Nanobody design against a nucleotidyltransferase domain-containing protein from Hyphomicrobiales

Target sequence: MIVTVAERKSEEAARRSAAVAAVVAELRDHARRLGGRYILHGSAARGAMRYDSDVDLVLDFPSAAEGEAWRFAEKACHRHRLPCDILPLAMTEGRFRARLEAEGVVLS

Starting nanobody, numbered sequentially along the chain: QVQLVESGGGLVQAGGSLRLSCAASGSLASMHLVGWYRQAPGKQRDFLAVIRPGGSTLYADSVKGRFTISRDNAKNTAYLQMNSLKVEDTAVYYCAALRRGPEFNVYWGQGTQVTVSS

Backbone model:
Amino acid sequence: MIVTVAERKSEEAARRSAAVAAVVAELRDHARRLGGRYILHGSAARGAMRYDSDVDLVLDFPSAAEGEAWRFAEKACHRHRLPCDILPLAMTEGRFRARLEAEGVVLS
Amino acid sequence: QVQLVESGGGLVQAGGSLRLSCAASGSLASMHLVGWYRQAPGKQRDFLAVIRPGGSTLYADSVKGRFTISRDNAKNTAYLQMNSLKVEDTAVYYCAALRRGPEFNVYWGQGTQVTVSS
């Protein structure tokens, strides 16, 4: 059976939404272990994943844990075939930072 | 140790375009993130955009669709293409780069002035 382009996009969006839920669960557990937090933002945080949406994450961890937190998030997203975009909190400033604080979903 | 130098700023009329460059003295390829920021007089420095080695990008909502970040690791240079400029885009523009390791190292340029006139 051949599916249309619109059906493929709808199916992929649904897949990414479910995959985000799995990744979020993994990130909450890992954040507790490392003593920090991931902050989800963008489409995933709004529950509005599209067929081409990335998982947008900000890392807020003690310095000693930053490398491990980043690597774990990359691996989790990769296992679930989700593109991820990771930004450390230290590289967020100004209005972007304020919006992140107002609208981000903290995973801890 | 990496030094970053911005260039390409200047005076431009509203609606116009500018392309900023960020030349790195060390290997830009070793930087995991490269970003652009700006600071208007009396305001906090704002995040604008970031690009990864694989080319994925993130933009602040205020510039999405008007600004494009890119990097050319072979030329050790990152760029910010700014289109449809508005008076409120007037600011000193900075590039920054992050080297990923056990701890993060962030390097900042000295800035280049962009002035948008009506």
């Amino acid at each position: 059976m051949i599916v249309t382009v619109a059906e493929r996009k709808s199916e992929e969006a649904a897949r990414r939404s479910a995959a985000v839920a799995a990744v979020v669960a993994e990130l909450r557990d890992h954040a507790r272990r490392l003593g920090g937090r991931y902050i989800l933002h963008g489409s995933a945080a709004r529950g509005a994943m599209r067929y081409d949406s990335d998982v947008d994450l900000v890392l807020d961890f003690p310095s000693a844990a930053e490398g491990e937190a980043w690597r774990f998030a990359e691996k989790a997203c990769h296992r679930h075939r989700l593109p991820c975009d990771i930004l450390p909190l230290a590289m967020t400033e100004g209005r972007f930072r304020a919006r992140l604080e107002a609208e981000g979903v903290v995973l801890s | 140790q990496v030094q970053l130098v911005e260039s390409g700023g200047g005076l431009v009329q509203a609606g116009g375009s500018l392309r900023l460059s960020c030349a790195a003295s060390g290997s830009l390829a070793s930087m995991h993130l490269v970003g652009w920021y700006r600071q208007a007089p009396g305001k906090q420095r704002d995040f604008l955009a970031v690009i990864r080695p694989g080319g994925s990008t993130l933009y602040a909502d205020s510039v999405k669709g008007r600004f494009t970040i890119s990097r050319d690791n072979a030329k050790n240079t990152a760029y910010l293409q700014m289109n449809s400029l508005k008076v409120e885009d007037t600011a000193v523009y900075y590039c920054a780069a992050l080297r990923r390791g056990p701890e993060f190292n962030v390097y900042w340029g000295q800035g280049t002035q962009v002035t948008v006139s009506s």

All structures here are models, and the effects on binding are estimates that no experiment has tested.

Mutant 1. P102G replaces a proline in the binder's CDR3 that only grazes the target's Ser63 and Gly67. The swap is predicted to destabilize the complex greatly, and no reliable pose emerges. Proline restricts the backbone while glycine frees it, so the loop may lose a useful shape.

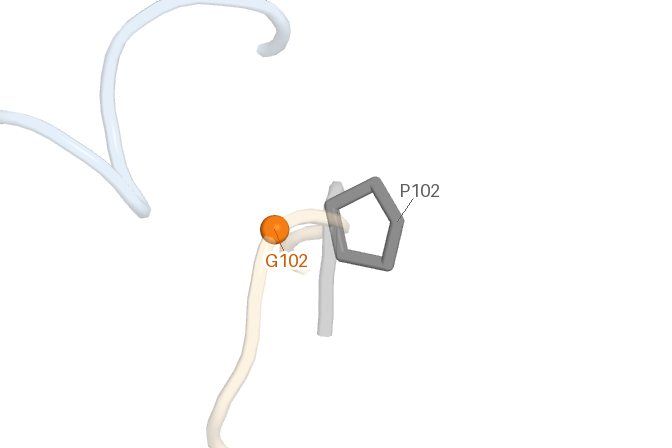
P102G, with no target residue near enough to draw; close-ups show the old side chain in gray, the new in orange and target residues in blue. Here and below, any dashes link polar atoms that lie close in one sampled model; a bond that most other predictions lack is treated as absent in the text.

Mutant 2. In CDR2, R52F removes an arginine that forms a salt bridge with the target's Asp85 and a hydrogen bond to its Ile86 backbone. This is predicted to stabilize the complex and is kept. Phe52 simply packs against Asp85. A flat, less flexible side chain may suit this strand better than a charge that is costly to strip of water.

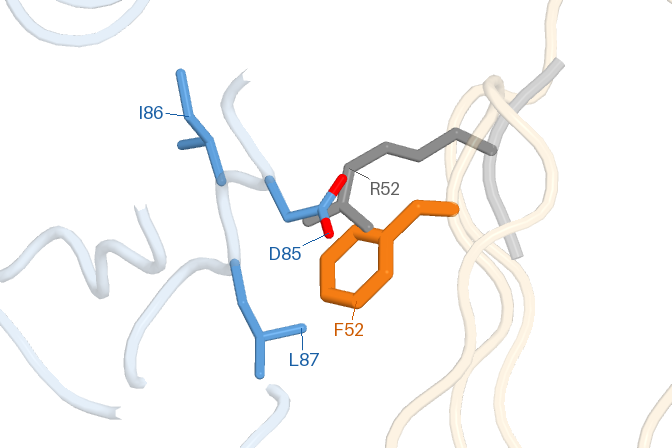
R52F beside the target's Asp85, Ile86 and Leu87.

Mutant 3. L33I alters a CDR1 leucine resting on the target's Trp70, Leu87 and Met91. The complex is predicted to gain stability, making this the best design so far. Ile33 touches the same residues, and the binder's Arg45 regains a backbone hydrogen bond to target Gly94 that mutant 2 had lost. Isoleucine's branching may fit this hydrophobic patch more snugly.

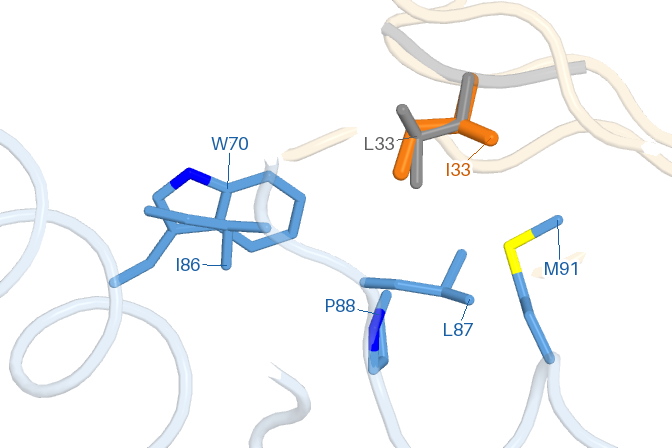
L33I among the target's Trp70, Leu87, Pro88 and Met91.

Mutant 4. At the base of CDR3, A96K lengthens an alanine that just brushes the target's Met91. Strong destabilization is predicted. Lys96 packs on Met91 and hydrogen-bonds to the target's Ala90 backbone, but the pose shifts and the binder's Tyr37 and Arg45 lose contacts. There is probably too little room for lysine.

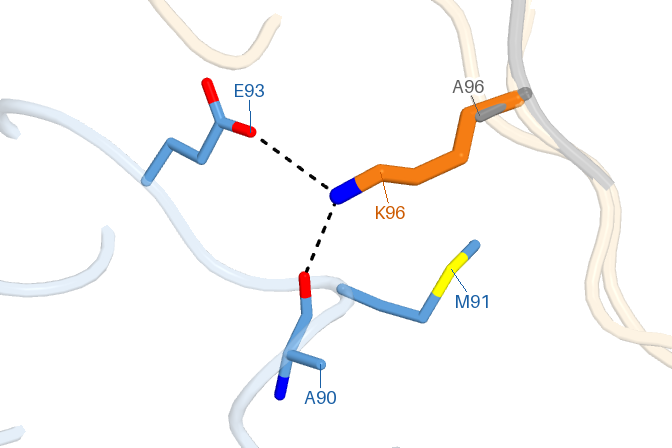
A96K near the target's Ala90, Met91 and Glu93.

Mutant 5. F104Y adds a hydroxyl to a CDR3 ring that packs on the target's Leu59, Glu66, Trp70 and Pro88, at a position whose backbone hydrogen-bonds to Glu66. It is predicted to destabilize the complex. Tyr104 picks up target Gly67 but loses Leu59 and the hydrogen bond, suggesting that the hydroxyl unseats the ring.

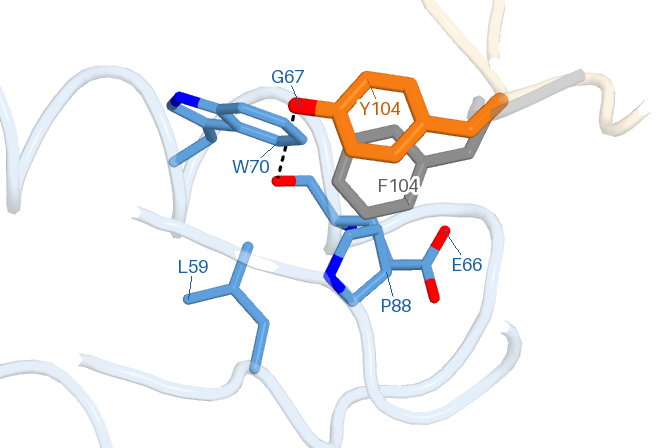
F104Y with the target's Leu59, Glu66, Gly67, Trp70 and Pro88.

Mutant 6. I33V/F52V shrinks the binder's Ile33, on the target's Trp70, Leu87 and Met91, and Phe52, which by now lies on both Asp85 and Leu87. The pair is predicted to destabilize the complex severely, with no dependable pose. Lost packing around Leu87 is a plausible cause, though either swap could be responsible.

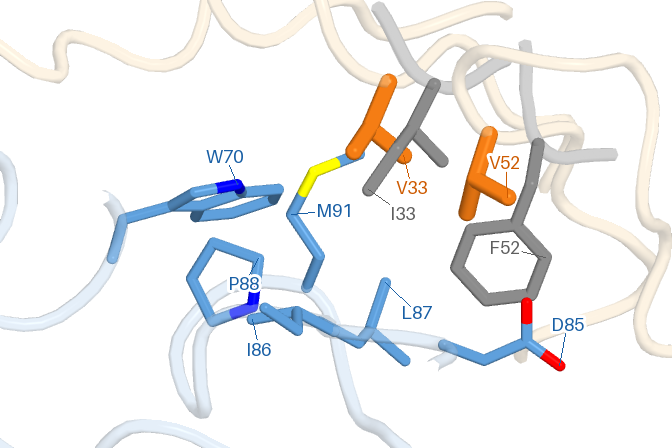
I33V/F52V with the target's Trp70, Asp85, Leu87 and Met91.

Mutant 7. F104R puts a positive charge in place of the ring lying against the target's Leu59, Glu66, Trp70 and Pro88. The prediction is a less stable complex. Arg104 keeps only Trp70 and forms no salt bridge with Glu66, while the binder's Arg100 loses hold of target Trp70 and Glu74. The site seems to favor a nonpolar ring despite the nearby acids.

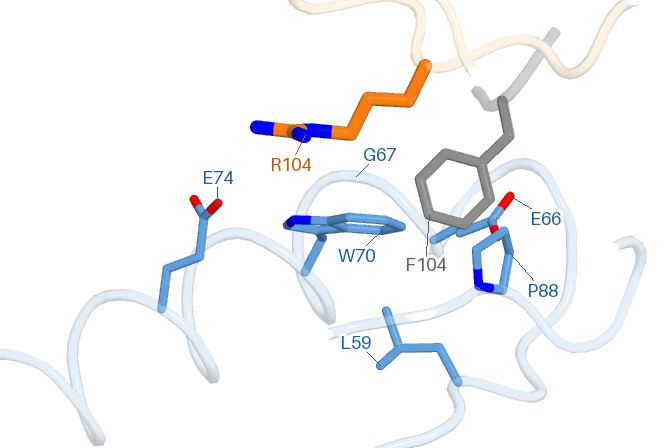
F104R near the target's Glu66, Trp70, Glu74 and Pro88.

Mutant 8. I33M/E103N changes the isoleucine on the target's Trp70, Leu87 and Met91, and a CDR3 glutamate resting on its Ser63. Together they are predicted to destabilize the complex greatly. Met33 also reaches target Pro88, but Asn103 scarcely meets Ser63 and the binder's Val50 leaves Leu87. Methionine may disturb its neighbors, although the swaps cannot be judged separately.

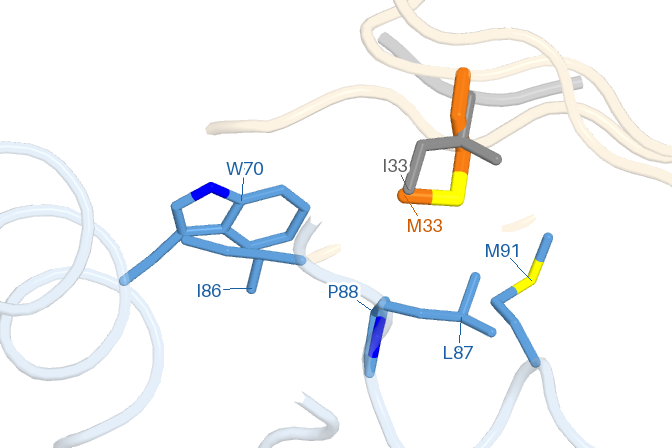
I33M among the target's Trp70, Leu87, Pro88 and Met91.

Mutant 9. F52R exchanges the phenylalanine on the target's Asp85 and Leu87 for the original arginine, now alongside the binder's Ile33. A large loss of stability is predicted. Arg52 packs on Asp85 and hydrogen-bonds to the target's Ile86 backbone, but has neither its old salt bridge nor the Leu87 contact. Nonpolar cover of Leu87 may be worth more than that bond.

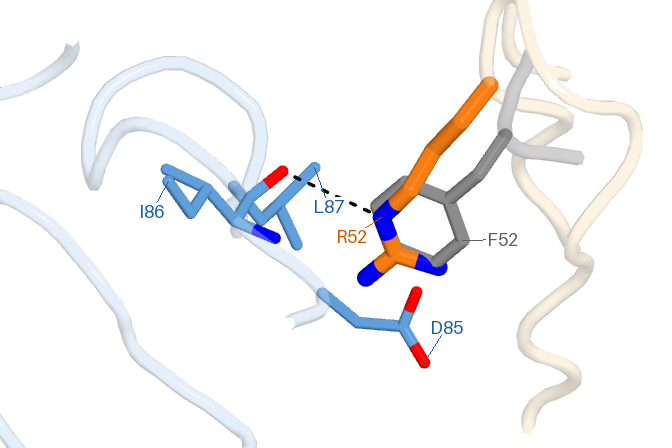
F52R beside the target's Asp85, Ile86 and Leu87.

Mutant 10. V50N/L58A changes the CDR2 residues Val50, on the target's Leu87, and Leu58, on its Phe96. This is predicted to destabilize the complex sharply, and the binder's placement becomes uncertain. Making one residue polar and trimming the other probably erodes hydrophobic packing, in unknown shares.

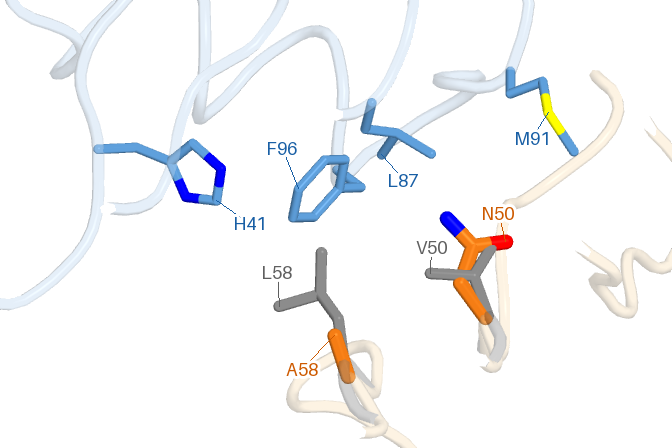
V50N/L58A laid onto the earlier design's pose, with the target's His41, Leu87, Met91 and Phe96.

Mutant 11. With F52K, lysine replaces the ring covering the target's Asp85 and Leu87. The complex is predicted to be far less stable. Lys52 touches Asp85 without a salt bridge and misses Leu87. As with arginine, a flexible cation appears a poor substitute for the aromatic surface.

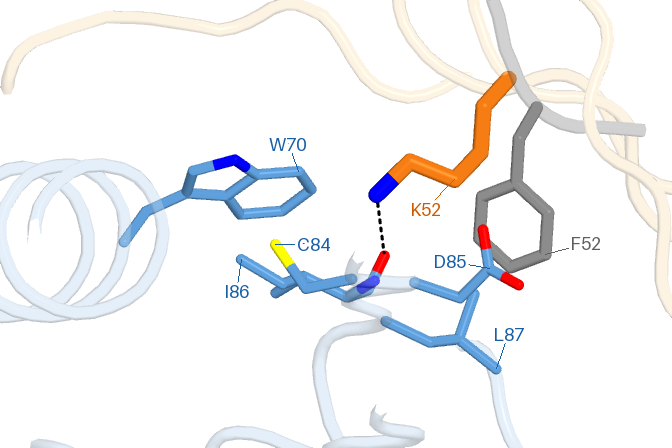
F52K near the target's Trp70, Asp85, Ile86 and Leu87.

Mutant 12. G101T adds a side chain to a CDR3 glycine in marginal contact with the target's Gly67. Predicted stability is essentially unchanged, and the swap is not kept. Thr101 finds no lasting partner, which may explain the tolerance, although some other CDR3 contacts lapse.

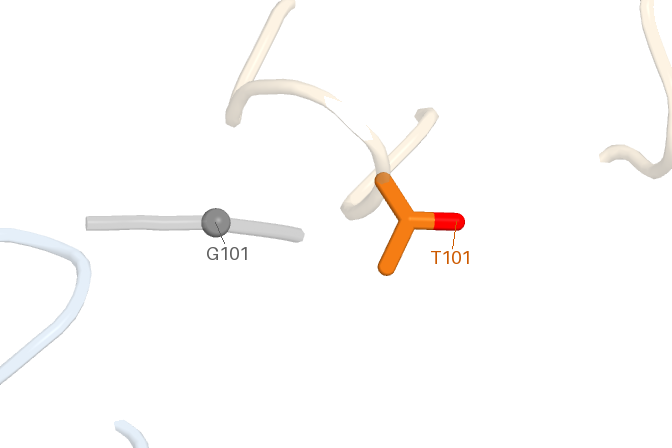
G101T, with the old binder laid onto the new pose and no target residue near enough to draw.

Mutant 13. V50L enlarges the valine that packs on the target's Leu87. Although chemically conservative, it is predicted to destabilize the complex greatly. Leu50 still meets Leu87, while the salt bridge from binder Asp61 to target Arg99 disappears. The contacts explain little, but extra bulk may nudge the surfaces apart.

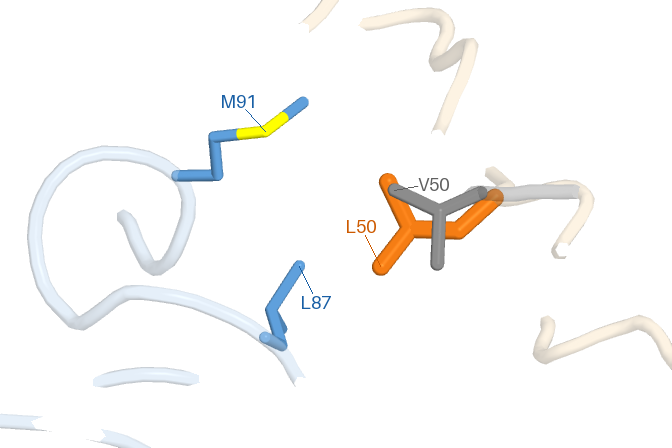
V50L next to the target's Leu87 and Met91.

Mutant 14. I33T/P102K replaces the isoleucine on the target's Trp70, Leu87 and Met91, and the proline whose backbone now hydrogen-bonds to its Gly67. The combination is predicted to destabilize the complex. Thr33 retains only Met91, and Lys102 has no steady contact. Reduced hydrophobic packing, a looser loop or both could be the cause.

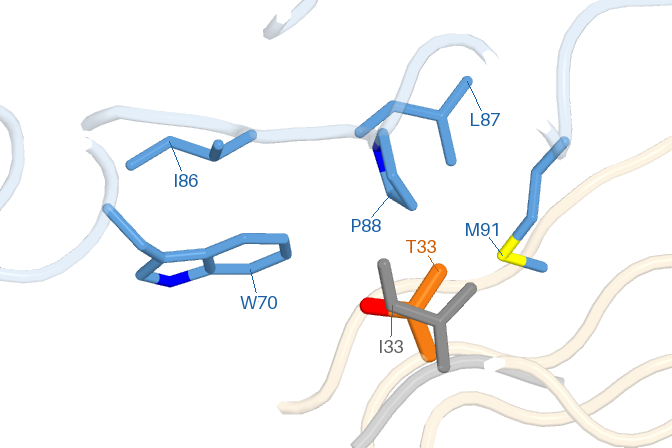
I33T among the target's Trp70, Leu87, Pro88 and Met91.

Mutant 15. V106F places a ring where a CDR3 valine touches the target's Met91. It is predicted to leave stability about the same and is set aside. Phe106 spreads over target Pro88, Ala90 and Met91, but the binder's Arg45 loses contacts with target Glu93 and Gly94. Gains and losses may cancel.

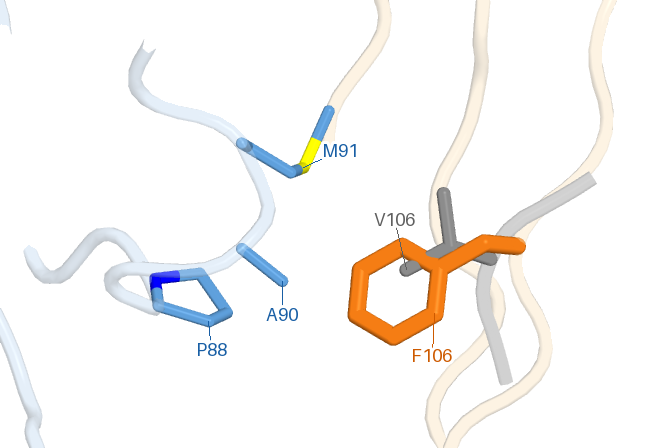
V106F against the target's Pro88, Ala90 and Met91.

Mutant 16. H32F/L98I alters CDR1's His32, on the target's Trp70, and CDR3's Leu98, on Trp70, Pro88 and Met91. Severe destabilization is predicted, without a trustworthy pose. A larger ring or a relocated branch might crowd Trp70, but neither swap is tested alone.

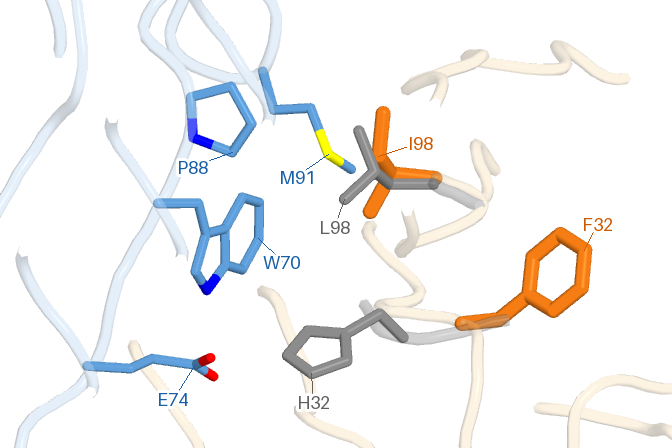
H32F/L98I laid onto the earlier design's pose, with the target's Trp70, Glu74, Pro88 and Met91.

Mutant 17. H32N/V106Y changes the histidine on the target's Trp70 and the valine on its Met91. The pair is predicted to stabilize the complex and becomes the best design so far. Asn32 stays on Trp70, while Tyr106 covers target Pro88, Ala90 and Met91 and hydrogen-bonds to Glu66. That bond, which Phe106 cannot make, is an appealing explanation, but Asn32 may contribute too.

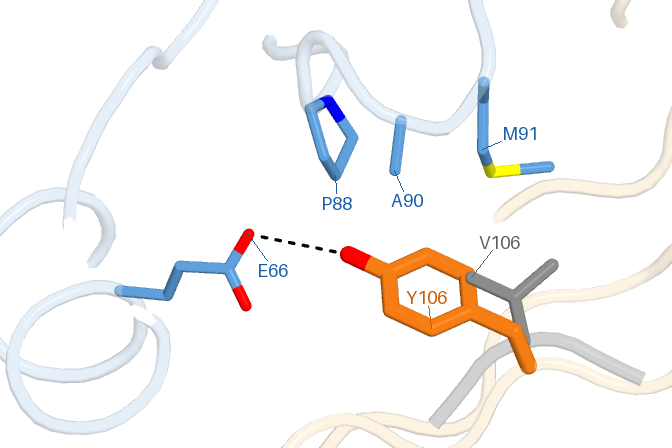
V106Y with the target's Glu66, Pro88, Ala90 and Met91.

Mutant 18. R100A truncates a CDR3 arginine that packs on the target's Trp70 and forms a salt bridge with its Glu74. No appreciable change in stability is predicted, and arginine stays. Ala100 still touches Trp70, so the salt bridge seems to add little, perhaps because water competes for both charges.

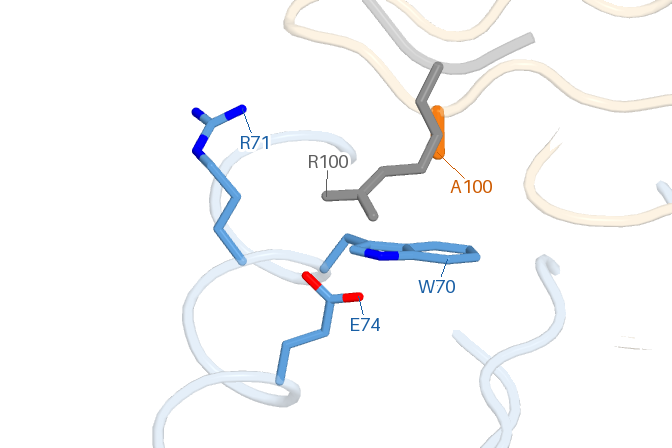
R100A near the target's Trp70, Arg71 and Glu74.

The best design overall is mutant 17, which carries H32N/L33I/R52F/V106Y. Its modeled interface is confident, and its complex is predicted to be far more stable than the starting one.

Final sequence: QVQLVESGGGLVQAGGSLRLSCAASGSLASMNIVGWYRQAPGKQRDFLAVIFPGGSTLYADSVKGRFTISRDNAKNTAYLQMNSLKVEDTAVYYCAALRRGPEFNYYWGQGTQVTVSS

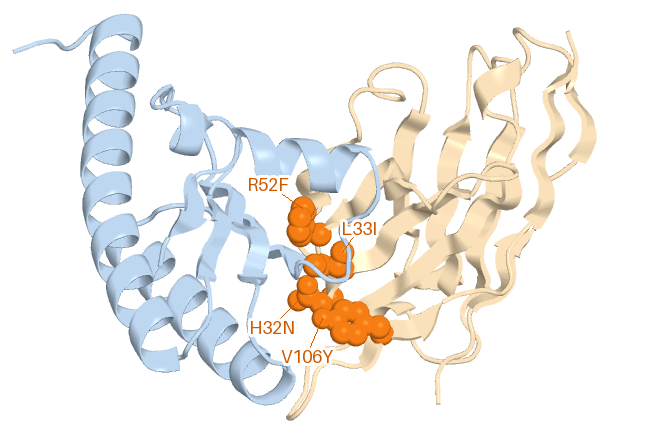
The whole final complex, with the target in pale blue, the binder in pale orange and side chains that differ from the start as orange spheres.

The predictions favor closely fitted hydrophobic cover of the target's Trp70, Leu87, Pro88 and Met91. On the binder, that means isoleucine at 33, valine at 50 and phenylalanine at 52 around Leu87, and phenylalanine at 104 against Trp70 and Pro88. Tyrosine at 106, reaching target Glu66, is favored together with asparagine at 32. The binder's Leu58, on target Phe96, and Leu98, on Trp70, Pro88 and Met91, look worth keeping, though each was changed only in a pair.

The modeled framework adds binder Tyr37 on target Met91, Phe47 on Phe96, and salt bridges from Arg45 to Glu93, Asp46 to Arg95 and Asp61 to Arg99; none of these binder residues was varied. Binder positions 100 and 101 tolerate alanine and threonine, respectively.

The predictions argue against placing cations at binder positions 52 or 104 to meet the target's acids, and against tyrosine at 104, leucine at 50, lysine at 96 or glycine in place of Pro102. Overall, they favor side-chain shape and nonpolar fit over added charge.